# Editing an antibody Fv against a Bacillaceae thioredoxin family protein

The starting design is an antibody Fv whose heavy and light chains both rest against a thioredoxin family protein from Bacillaceae. All structures and outcomes here come from computational prediction, and none has been measured.

Target sequence: MIIKVLGDDMRQCHHLEENINAAVEQAGVAAVVERLNEEEDILKYEVKSTPAVVIDDQVVSSGKLLTVKELKDLF

Starting design: VH: EVQLVESGGGLVQPGGSLRLSCAASGYSIRYSETHWVRQAPGKGLEWVARVGNNDEGESYNQKFKGRFTLSVDNSKNTAYLQMNSLRAEDTAVYYCARDSFQWWGQGTLVTVSS VL: DIQMTQSPSSLSASVGDRVTITCRSSQSIDDEDGHASLHWYQQKPGKAPKLLIYTADVLNSGVPSRFSGSGSGTDFTLTISSLQPEDFATYFCSQDATNVPTFGQGTKVEIK

Modelled complex:
Amino acid sequence: MIIKVLGDDMRQCHHLEENINAAVEQAGVAAVVERLNEEEDILKYEVKSTPAVVIDDQVVSSGKLLTVKELKDLF
Amino acid sequence: EVQLVESGGGLVQPGGSLRLSCAASGYSIRYSETHWVRQAPGKGLEWVARVGNNDEGESYNQKFKGRFTLSVDNSKNTAYLQMNSLRAEDTAVYYCARDSFQWWGQGTLVTVSS
Amino acid sequence: DIQMTQSPSSLSASVGDRVTITCRSSQSIDDEDGHASLHWYQQKPGKAPKLLIYTADVLNSGVPSRFSGSGSGTDFTLTISSLQPEDFATYFCSQDATNVPTFGQGTKVEIK
């Protein structure tokens, strides 16, 4: 499973990455988490706003700081 | 380089109106939130409003109930704060800021005085 | 709205001093995952605020390591371990745990 965090705001993306890592660990899933903060990369996904979360090339959230519980529900 | 530049401040009489502009560069405002925060002389910071280009739209500090209106022009990469029915206590430096307040403009002064 | 109260309102210090500023929120600003929605800013006269620390204790990129933050719930602290000439400024805490961000009244750090 490949999870991407889209955005350039350090606080929002750090918060999301921490919650994603916790959700991945608690769910026991194999995942690679990466950050995309360049505008060209963000535009490929046609998100409405950042920060955004992409799981296996599908945008699952935009403009939200998802909780650990919410992230586990998307796995 | 991410940069925000406010403009449109000035001297206005009580009851008057001003429109402030926040011109953004180095990013597209269409996928970000833009906030307005004000600071009266010698005072602290007060959040005024935010606008995003997501489904959640606009949010306002209730203190300004109906007097202030936000808008965005994506083609000019610019956000606007329309201020109506201005009062002396609205005298402040008005900043625009991006997302979680990592980037700020330098501010524009609004003086409301007869 | 959540009120943010800073202490002290001002202080005088010399270069090399250790400076401690506190911020108290009127209610807990921790989220369910343990992130405190508490942030610290530095503001110099005629300038916009500059983000120093976010989420209570995370140092923003490019901020010197003499700055540190701590706390949770309602009680938070900003520390400058050895004050430098460029650190004379006003410091603000803020919260965004709710839809209405609020800021502390500020702490002015002056040269003694």

Residues are numbered sequentially along each chain, without an antibody numbering scheme. CDR-H3 lies along the target from loop residues Asp8 and Asp9 to Gln12, while CDR-H1 reaches Glu39, Ser49 and Thr50. The light chain covers the helical face from Met10 to Asn19, and its CDR-L1 extends to Thr67 and Val68. Each mutant is built from the running best, initially the starting design, and compared with it.

## 1. Light-chain position 33

Changing light-chain aspartate 33 to serine is expected to hurt greatly. In CDR-L1, Asp33 hydrogen bonds to the target's Asn19 and Val68 backbone, packing against those residues and Thr67. The mutant has no reliable pose. Serine may be too short to bridge these parts of the target.

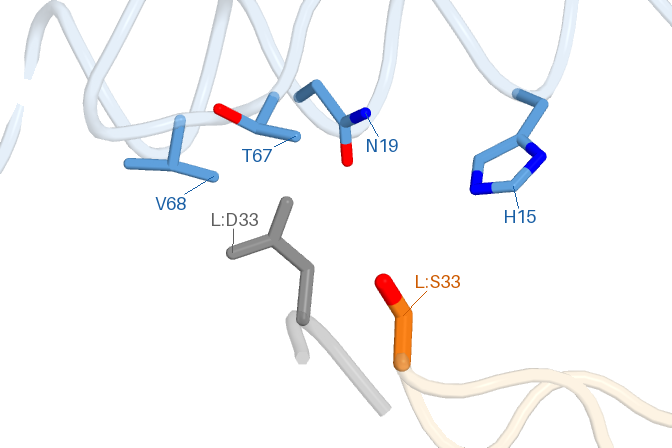
Light-chain aspartate 33 to serine beside target His15, Asn19, Thr67 and Val68, with the old side chain gray, the new one orange and target residues blue. Each close-up shows one of several predicted models, with close polar atoms joined by dashes; the text follows the consensus of the predictions, so the two can differ.

## 2. Heavy-chain position 54 and light-chain position 60

Heavy-chain asparagine 54 to glycine, with light-chain asparagine 60 to histidine, leaves the prediction about level. In CDR-H2, Asn54 only brushes target Ser49 and Gly63, and glycine makes no lasting contact. In CDR-L2, histidine turns a glancing touch on target Met10 into packing. The edits may each matter little, or they may cancel.

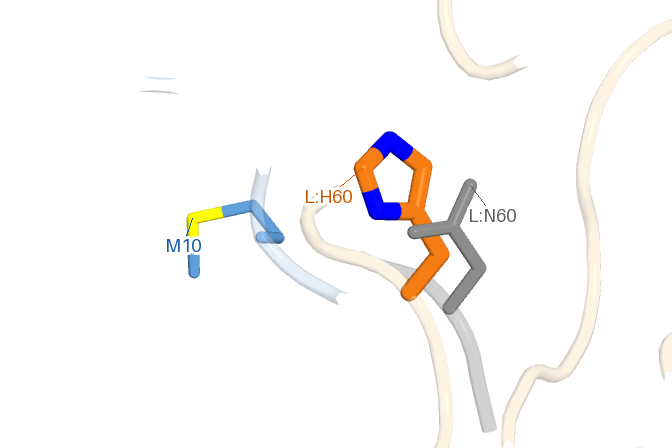
Light-chain asparagine 60 to histidine beside target Met10.

## 3. Light-chain position 54

With light-chain tyrosine 54 changed to methionine, the design comes out far behind in the prediction. This framework tyrosine rests against target Met10, Arg11 and His14. Methionine loses His14, and light-chain Asp33 also lets go of target Asn19. A flat ring may seat this helix better than a flexible chain.

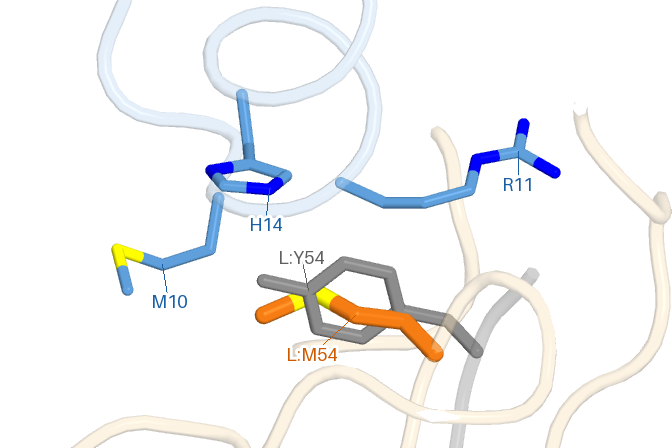
Light-chain tyrosine 54 to methionine beside target Met10, Arg11 and His14.

## 4. Light-chain position 96

Light-chain aspartate 96 to glutamate is expected to reduce affinity sharply. Asp96, in CDR-L3, forms a salt bridge with target Arg11, whereas the mutant cannot be placed with confidence. Because the charge is unchanged, the extra methylene probably puts the carboxylate where it no longer fits.

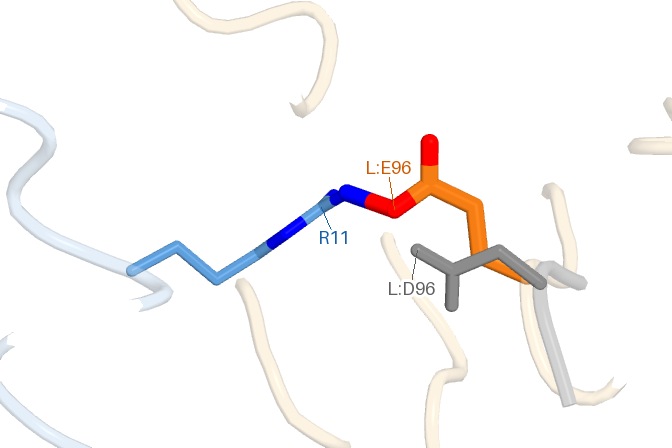
Light-chain aspartate 96 to glutamate beside target Arg11.

## 5. Light-chain positions 31 and 33

Pairing light-chain aspartate 31 to isoleucine with light-chain aspartate 33 to tyrosine is expected to hurt badly. Asp31 hydrogen bonds to target His15, and Asp33 to Asn19 and the Val68 backbone. No dependable pose emerges. Larger, less polar side chains plausibly suit this polar patch poorly, though neither edit can be blamed alone.

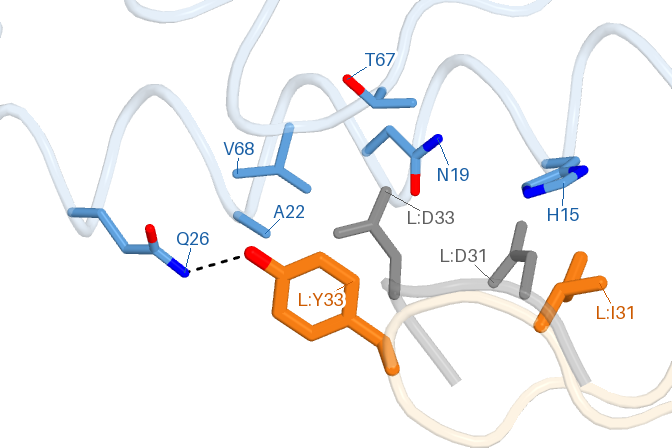
Light-chain aspartate 31 to isoleucine and aspartate 33 to tyrosine, with target His15, Asn19, Ala22, Gln26, Thr67 and Val68.

## 6. Light-chain position 32

Light-chain glutamate 32 to aspartate falls far behind in the prediction. Glu32 lies against target Thr67, and the shorter aspartate holds no steady contact. Light-chain Asp33 also stops packing on target Asn19, and light-chain His35 loses its hydrogen bond there. Glutamate's reach may help position the whole loop.

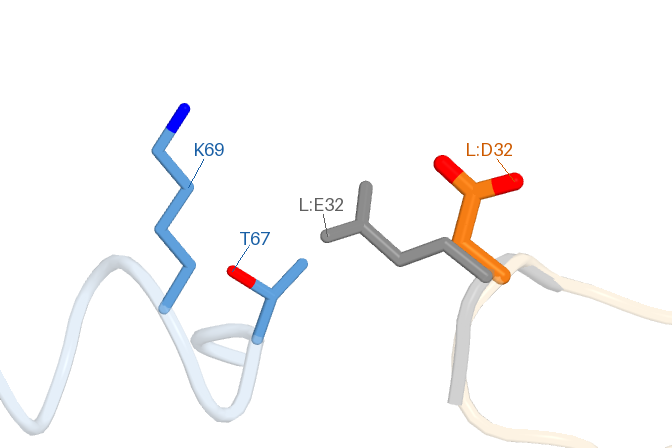
Light-chain glutamate 32 to aspartate beside target Thr67 and Lys69.

## 7. Heavy-chain position 98

Changing heavy-chain arginine 98 to serine is expected to reduce affinity. The CDR-H3 salt bridge to target Asp8 disappears, and serine offers no replacement. Heavy-chain Ser100 also loses its backbone hydrogen bond to target Asp9, and heavy-chain Ser28 its bond to Glu39. The long, positive side chain probably steadies the heavy chain against the acidic loop.

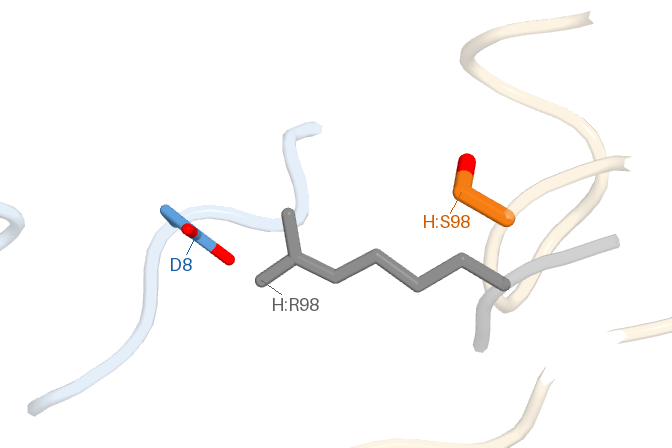
Heavy-chain arginine 98 to serine beside target Asp8.

## 8. Heavy-chain position 100

A large drop in affinity is predicted for heavy-chain serine 100 to phenylalanine. Ser100 hydrogen bonds to target Asp9 through both backbone and side chain while nestling against Arg11 and Gln12. The mutant's placement is uncertain. Phenylalanine lacks the hydroxyl and is probably too bulky for this space.

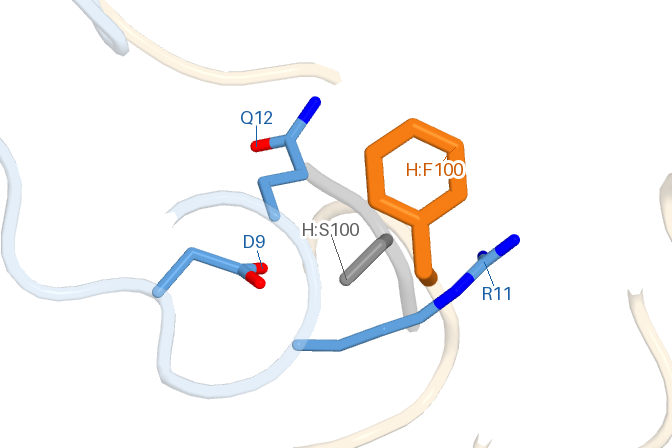
Heavy-chain serine 100 to phenylalanine beside target Asp9, Arg11 and Gln12.

## 9. Heavy-chain position 99 and light-chain position 33

Heavy-chain aspartate 99 to glycine, together with light-chain aspartate 33 to glutamine, comes out far behind in the prediction. Asp99 sits near the like charges of target Asp8 and Asp9, so removing it could ease repulsion, yet no trustworthy pose results. Glutamine may fit poorly between target Asn19 and Val68, or glycine may loosen CDR-H3.

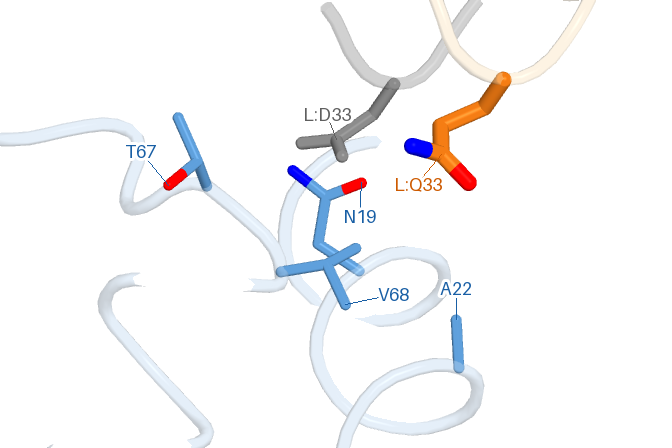
Light-chain aspartate 33 to glutamine beside target Asn19, Ala22, Thr67 and Val68.

## 10. Light-chain position 58

Changing light-chain valine 58 to tyrosine is expected to enhance affinity. Val58, in CDR-L2, contacts only target His14. Tyrosine keeps that packing, extends it to Glu18 one helical turn along, and hydrogen bonds to Glu18. A longer side chain with a polar tip appears to suit this surface. This mutant becomes the running best, and Tyr58 is carried forward.

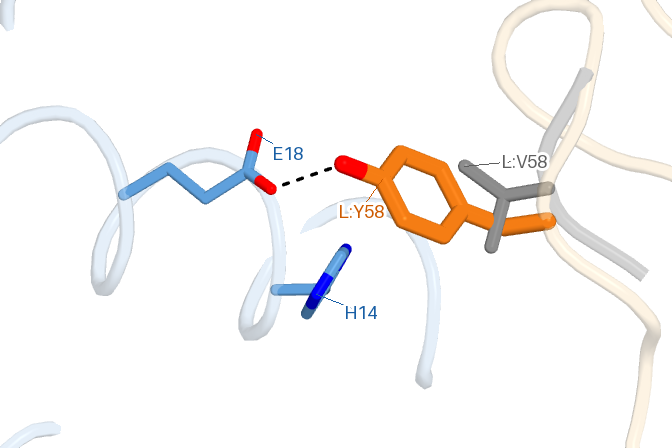
Light-chain valine 58 to tyrosine beside target His14 and Glu18.

## 11. Heavy-chain position 28 and light-chain position 33

Heavy-chain serine 28 to threonine plus light-chain aspartate 33 to serine is expected to hurt severely. Neither new residue keeps a stable contact, so the originals' bonds to target Glu39, Asn19 and Val68 vanish. Light-chain Glu32 also leaves target Thr67, while heavy-chain Tyr31 picks up Lys48. Ser33 was already costly in mutant 1, so threonine's share is unclear.

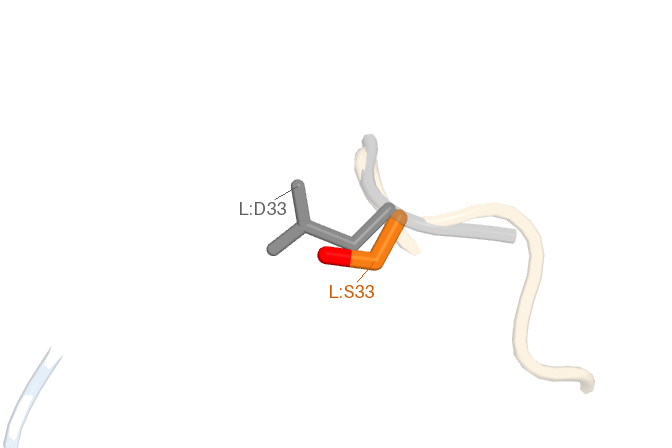
Light-chain aspartate 33 to serine, with the old binder overlaid on the new pose and no target residue near enough to draw.

## 12. Light-chain position 31

Light-chain aspartate 31 to tyrosine is expected to reduce affinity greatly. The ring packs against target His15, and the hydrogen bond to that residue passes to light-chain Asp33. Light-chain Glu32 loses target Thr67, and even heavy-chain bonds to Glu39 and Thr50 break. The added bulk may shift the whole Fv.

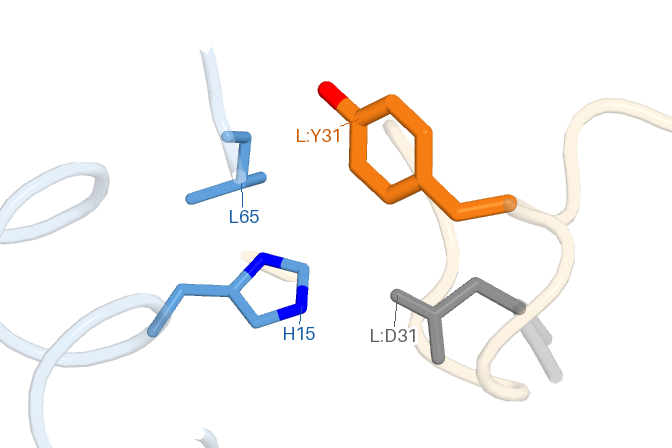
Light-chain aspartate 31 to tyrosine beside target His15 and Leu65.

## 13. Heavy-chain position 31 and light-chain position 54

Heavy-chain tyrosine 31 to phenylalanine, with light-chain tyrosine 54 to glycine, comes out behind in the prediction. In the running best, this CDR-H1 tyrosine packs on target Leu43 and Ser49 and shares a backbone hydrogen bond with Thr50. Phenylalanine retains only Leu43. Gly54 gives up target Met10 and His14 and merely grazes Arg11, while light-chain Tyr58 trades Glu18 for Arg11. That shift might partly cover for the missing ring, but the contacts do not establish why this pair costs less than methionine 54 did.

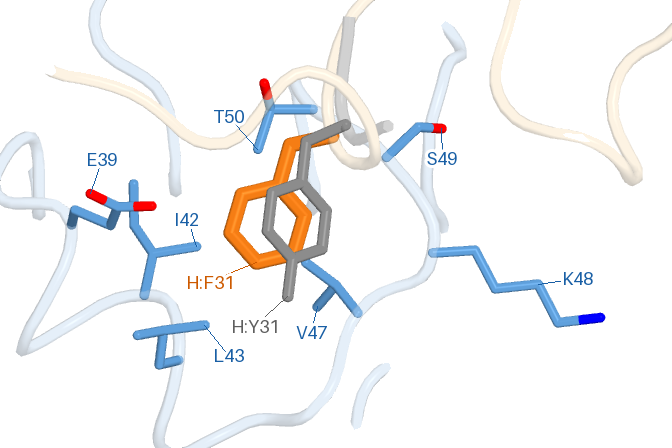
Heavy-chain tyrosine 31 to phenylalanine among target Glu39, Ile42, Leu43, Val47, Lys48, Ser49 and Thr50.

## 14. Heavy-chain position 30 and light-chain position 33

Combining heavy-chain arginine 30 to alanine with light-chain aspartate 33 to serine is expected to hurt greatly. Arg30, in CDR-H1, only skims target Lys48, whereas Asp33 links Asn19 to Val68. The pose is unresolved, as with Ser33 alone, so little can be inferred about the alanine.

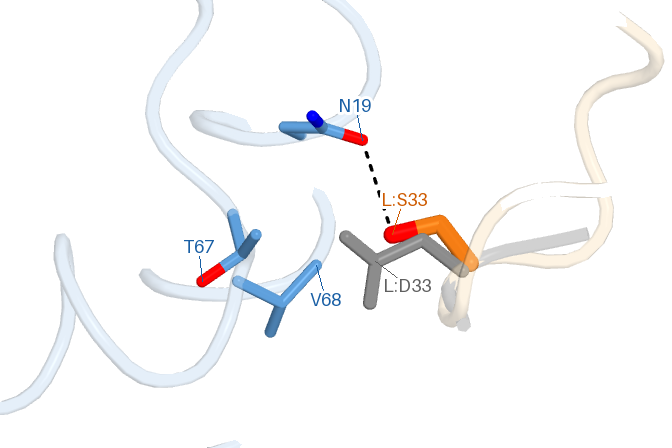
Light-chain aspartate 33 to serine beside target Asn19, Thr67 and Val68.

## 15. Heavy-chain positions 31 and 99

The prediction puts heavy-chain tyrosine 31 to lysine with heavy-chain aspartate 99 to tyrosine far behind. Lys31 keeps target Ser49 and the Thr50 backbone bond but exchanges Leu43 for the positively charged Lys48. Tyr99 removes the like-charge pairing with target Asp9 and packs on Gln12 and Pro51. Meanwhile, heavy-chain Ser28 loses its bond to Glu39, and heavy-chain Ser100 its backbone bond to Asp9. Either new charge or new bulk could be responsible.

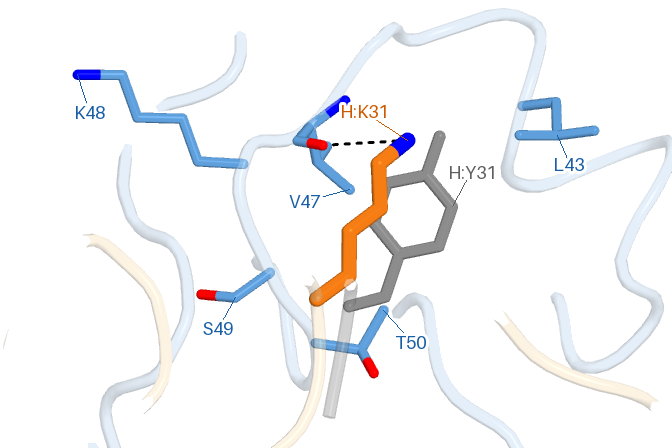
Heavy-chain tyrosine 31 to lysine among target Leu43, Val47, Lys48, Ser49 and Thr50.

## 16. Heavy-chain positions 31 and 101

Heavy-chain tyrosine 31 to leucine, with heavy-chain phenylalanine 101 to leucine, is expected to help. Leu31 gives up target Leu43, keeps Ser49 and adds backbone hydrogen bonding to Thr50. Heavy-chain Asn54 now packs on target Gly63. Position 101 in CDR-H3 has no sustained target contact either way. Smaller side chains may let the heavy chain settle closer, although neither edit is tested alone. Both enter the new running best.

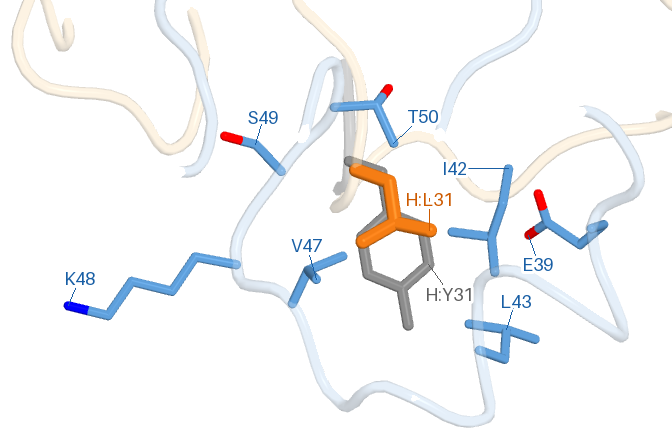
Heavy-chain tyrosine 31 to leucine among target Glu39, Ile42, Leu43, Val47, Lys48, Ser49 and Thr50.

## 17. Heavy-chain position 102 and light-chain position 35

Heavy-chain glutamine 102 to aspartate and light-chain histidine 35 to asparagine are together expected to reduce affinity sharply. In CDR-H3, Gln102 packs on target Met10 and hydrogen bonds to its backbone. Aspartate instead lies against the like-charged Asp9, and heavy-chain Trp103 loses target Asp8 and Asp9. In CDR-L1, His35 packs on target His15 and Glu18 and bonds to Glu18 and Asn19. Asparagine packs on and bonds to His15 alone, perhaps because it is too short.

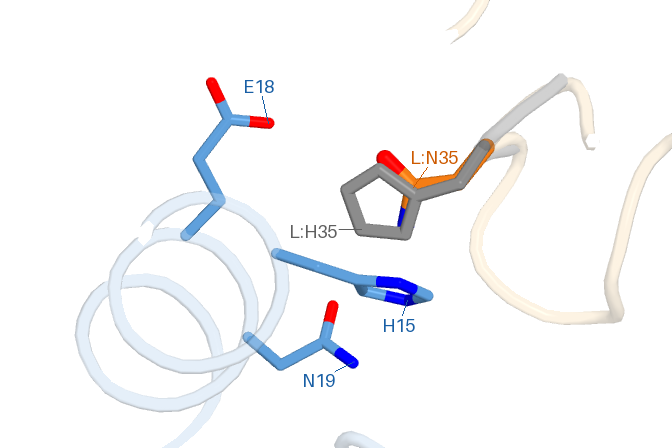
Light-chain histidine 35 to asparagine beside target His15, Glu18 and Asn19.

## 18. Heavy-chain position 102 and light-chain position 37

Heavy-chain glutamine 102 to aspartate, now with light-chain serine 37 to leucine, makes little predicted difference. Asp102 again exchanges target Met10 for Asp9, and heavy-chain Trp103 again loses its packing. Position 37, in CDR-L1, goes from brushing target Arg11 to brushing His15. This suggests that replacing His35 drove the loss in mutant 17, unless Leu37 compensates in a way the contacts do not show. The running best is unchanged.

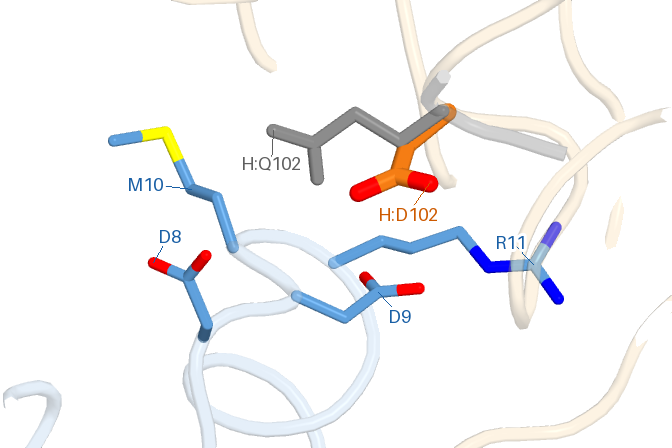
Heavy-chain glutamine 102 to aspartate beside target Asp8, Asp9, Met10 and Arg11.

## The best design

Mutant 16 is the best overall. It carries light-chain valine 58 to tyrosine, heavy-chain tyrosine 31 to leucine and heavy-chain phenylalanine 101 to leucine. It comes out far ahead of the start in the prediction, with a confidently modelled interface in which heavy-chain Asn53 also hydrogen bonds to target Lys48 and Ser49.

Final design: VH: EVQLVESGGGLVQPGGSLRLSCAASGYSIRLSETHWVRQAPGKGLEWVARVGNNDEGESYNQKFKGRFTLSVDNSKNTAYLQMNSLRAEDTAVYYCARDSLQWWGQGTLVTVSS VL: DIQMTQSPSSLSASVGDRVTITCRSSQSIDDEDGHASLHWYQQKPGKAPKLLIYTADYLNSGVPSRFSGSGSGTDFTLTISSLQPEDFATYFCSQDATNVPTFGQGTKVEIK

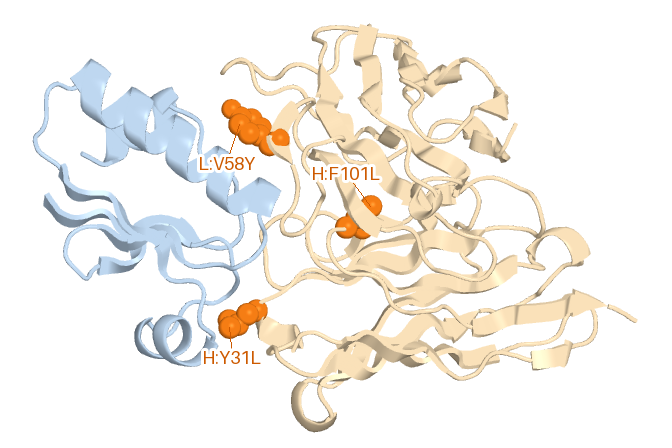
The whole final complex, with the target pale blue, the binder pale orange and side chains that differ from the start as orange spheres.

## What this target wants from a binder

Around target His15, Asn19, Thr67 and Val68, the predictions favor acidic side chains of particular lengths: light-chain Asp31, Glu32 and Asp33. Light-chain His35 probably belongs with them, spanning target Glu18 and Asn19. Along the same helix, they favor tyrosine at light-chain 54 for packing and at light-chain 58 for reaching Glu18, with a short acid at light-chain 96 facing Arg11.

At the target's Asp8 and Asp9, they favor a positive heavy-chain Arg98 and a small, hydrogen-bonding heavy-chain Ser100. Near target Ser49 and Thr50, they favor heavy-chain Leu31 with its backbone bonds, as tested alongside Leu101.

The predictions argue against bulky rings at light-chain 31 or heavy-chain 100, against replacing light-chain Asp33, and against treating aspartate and glutamate as interchangeable. They also give no support for removing heavy-chain Asp99 merely because it faces like charges, although it was only ever changed alongside another edit.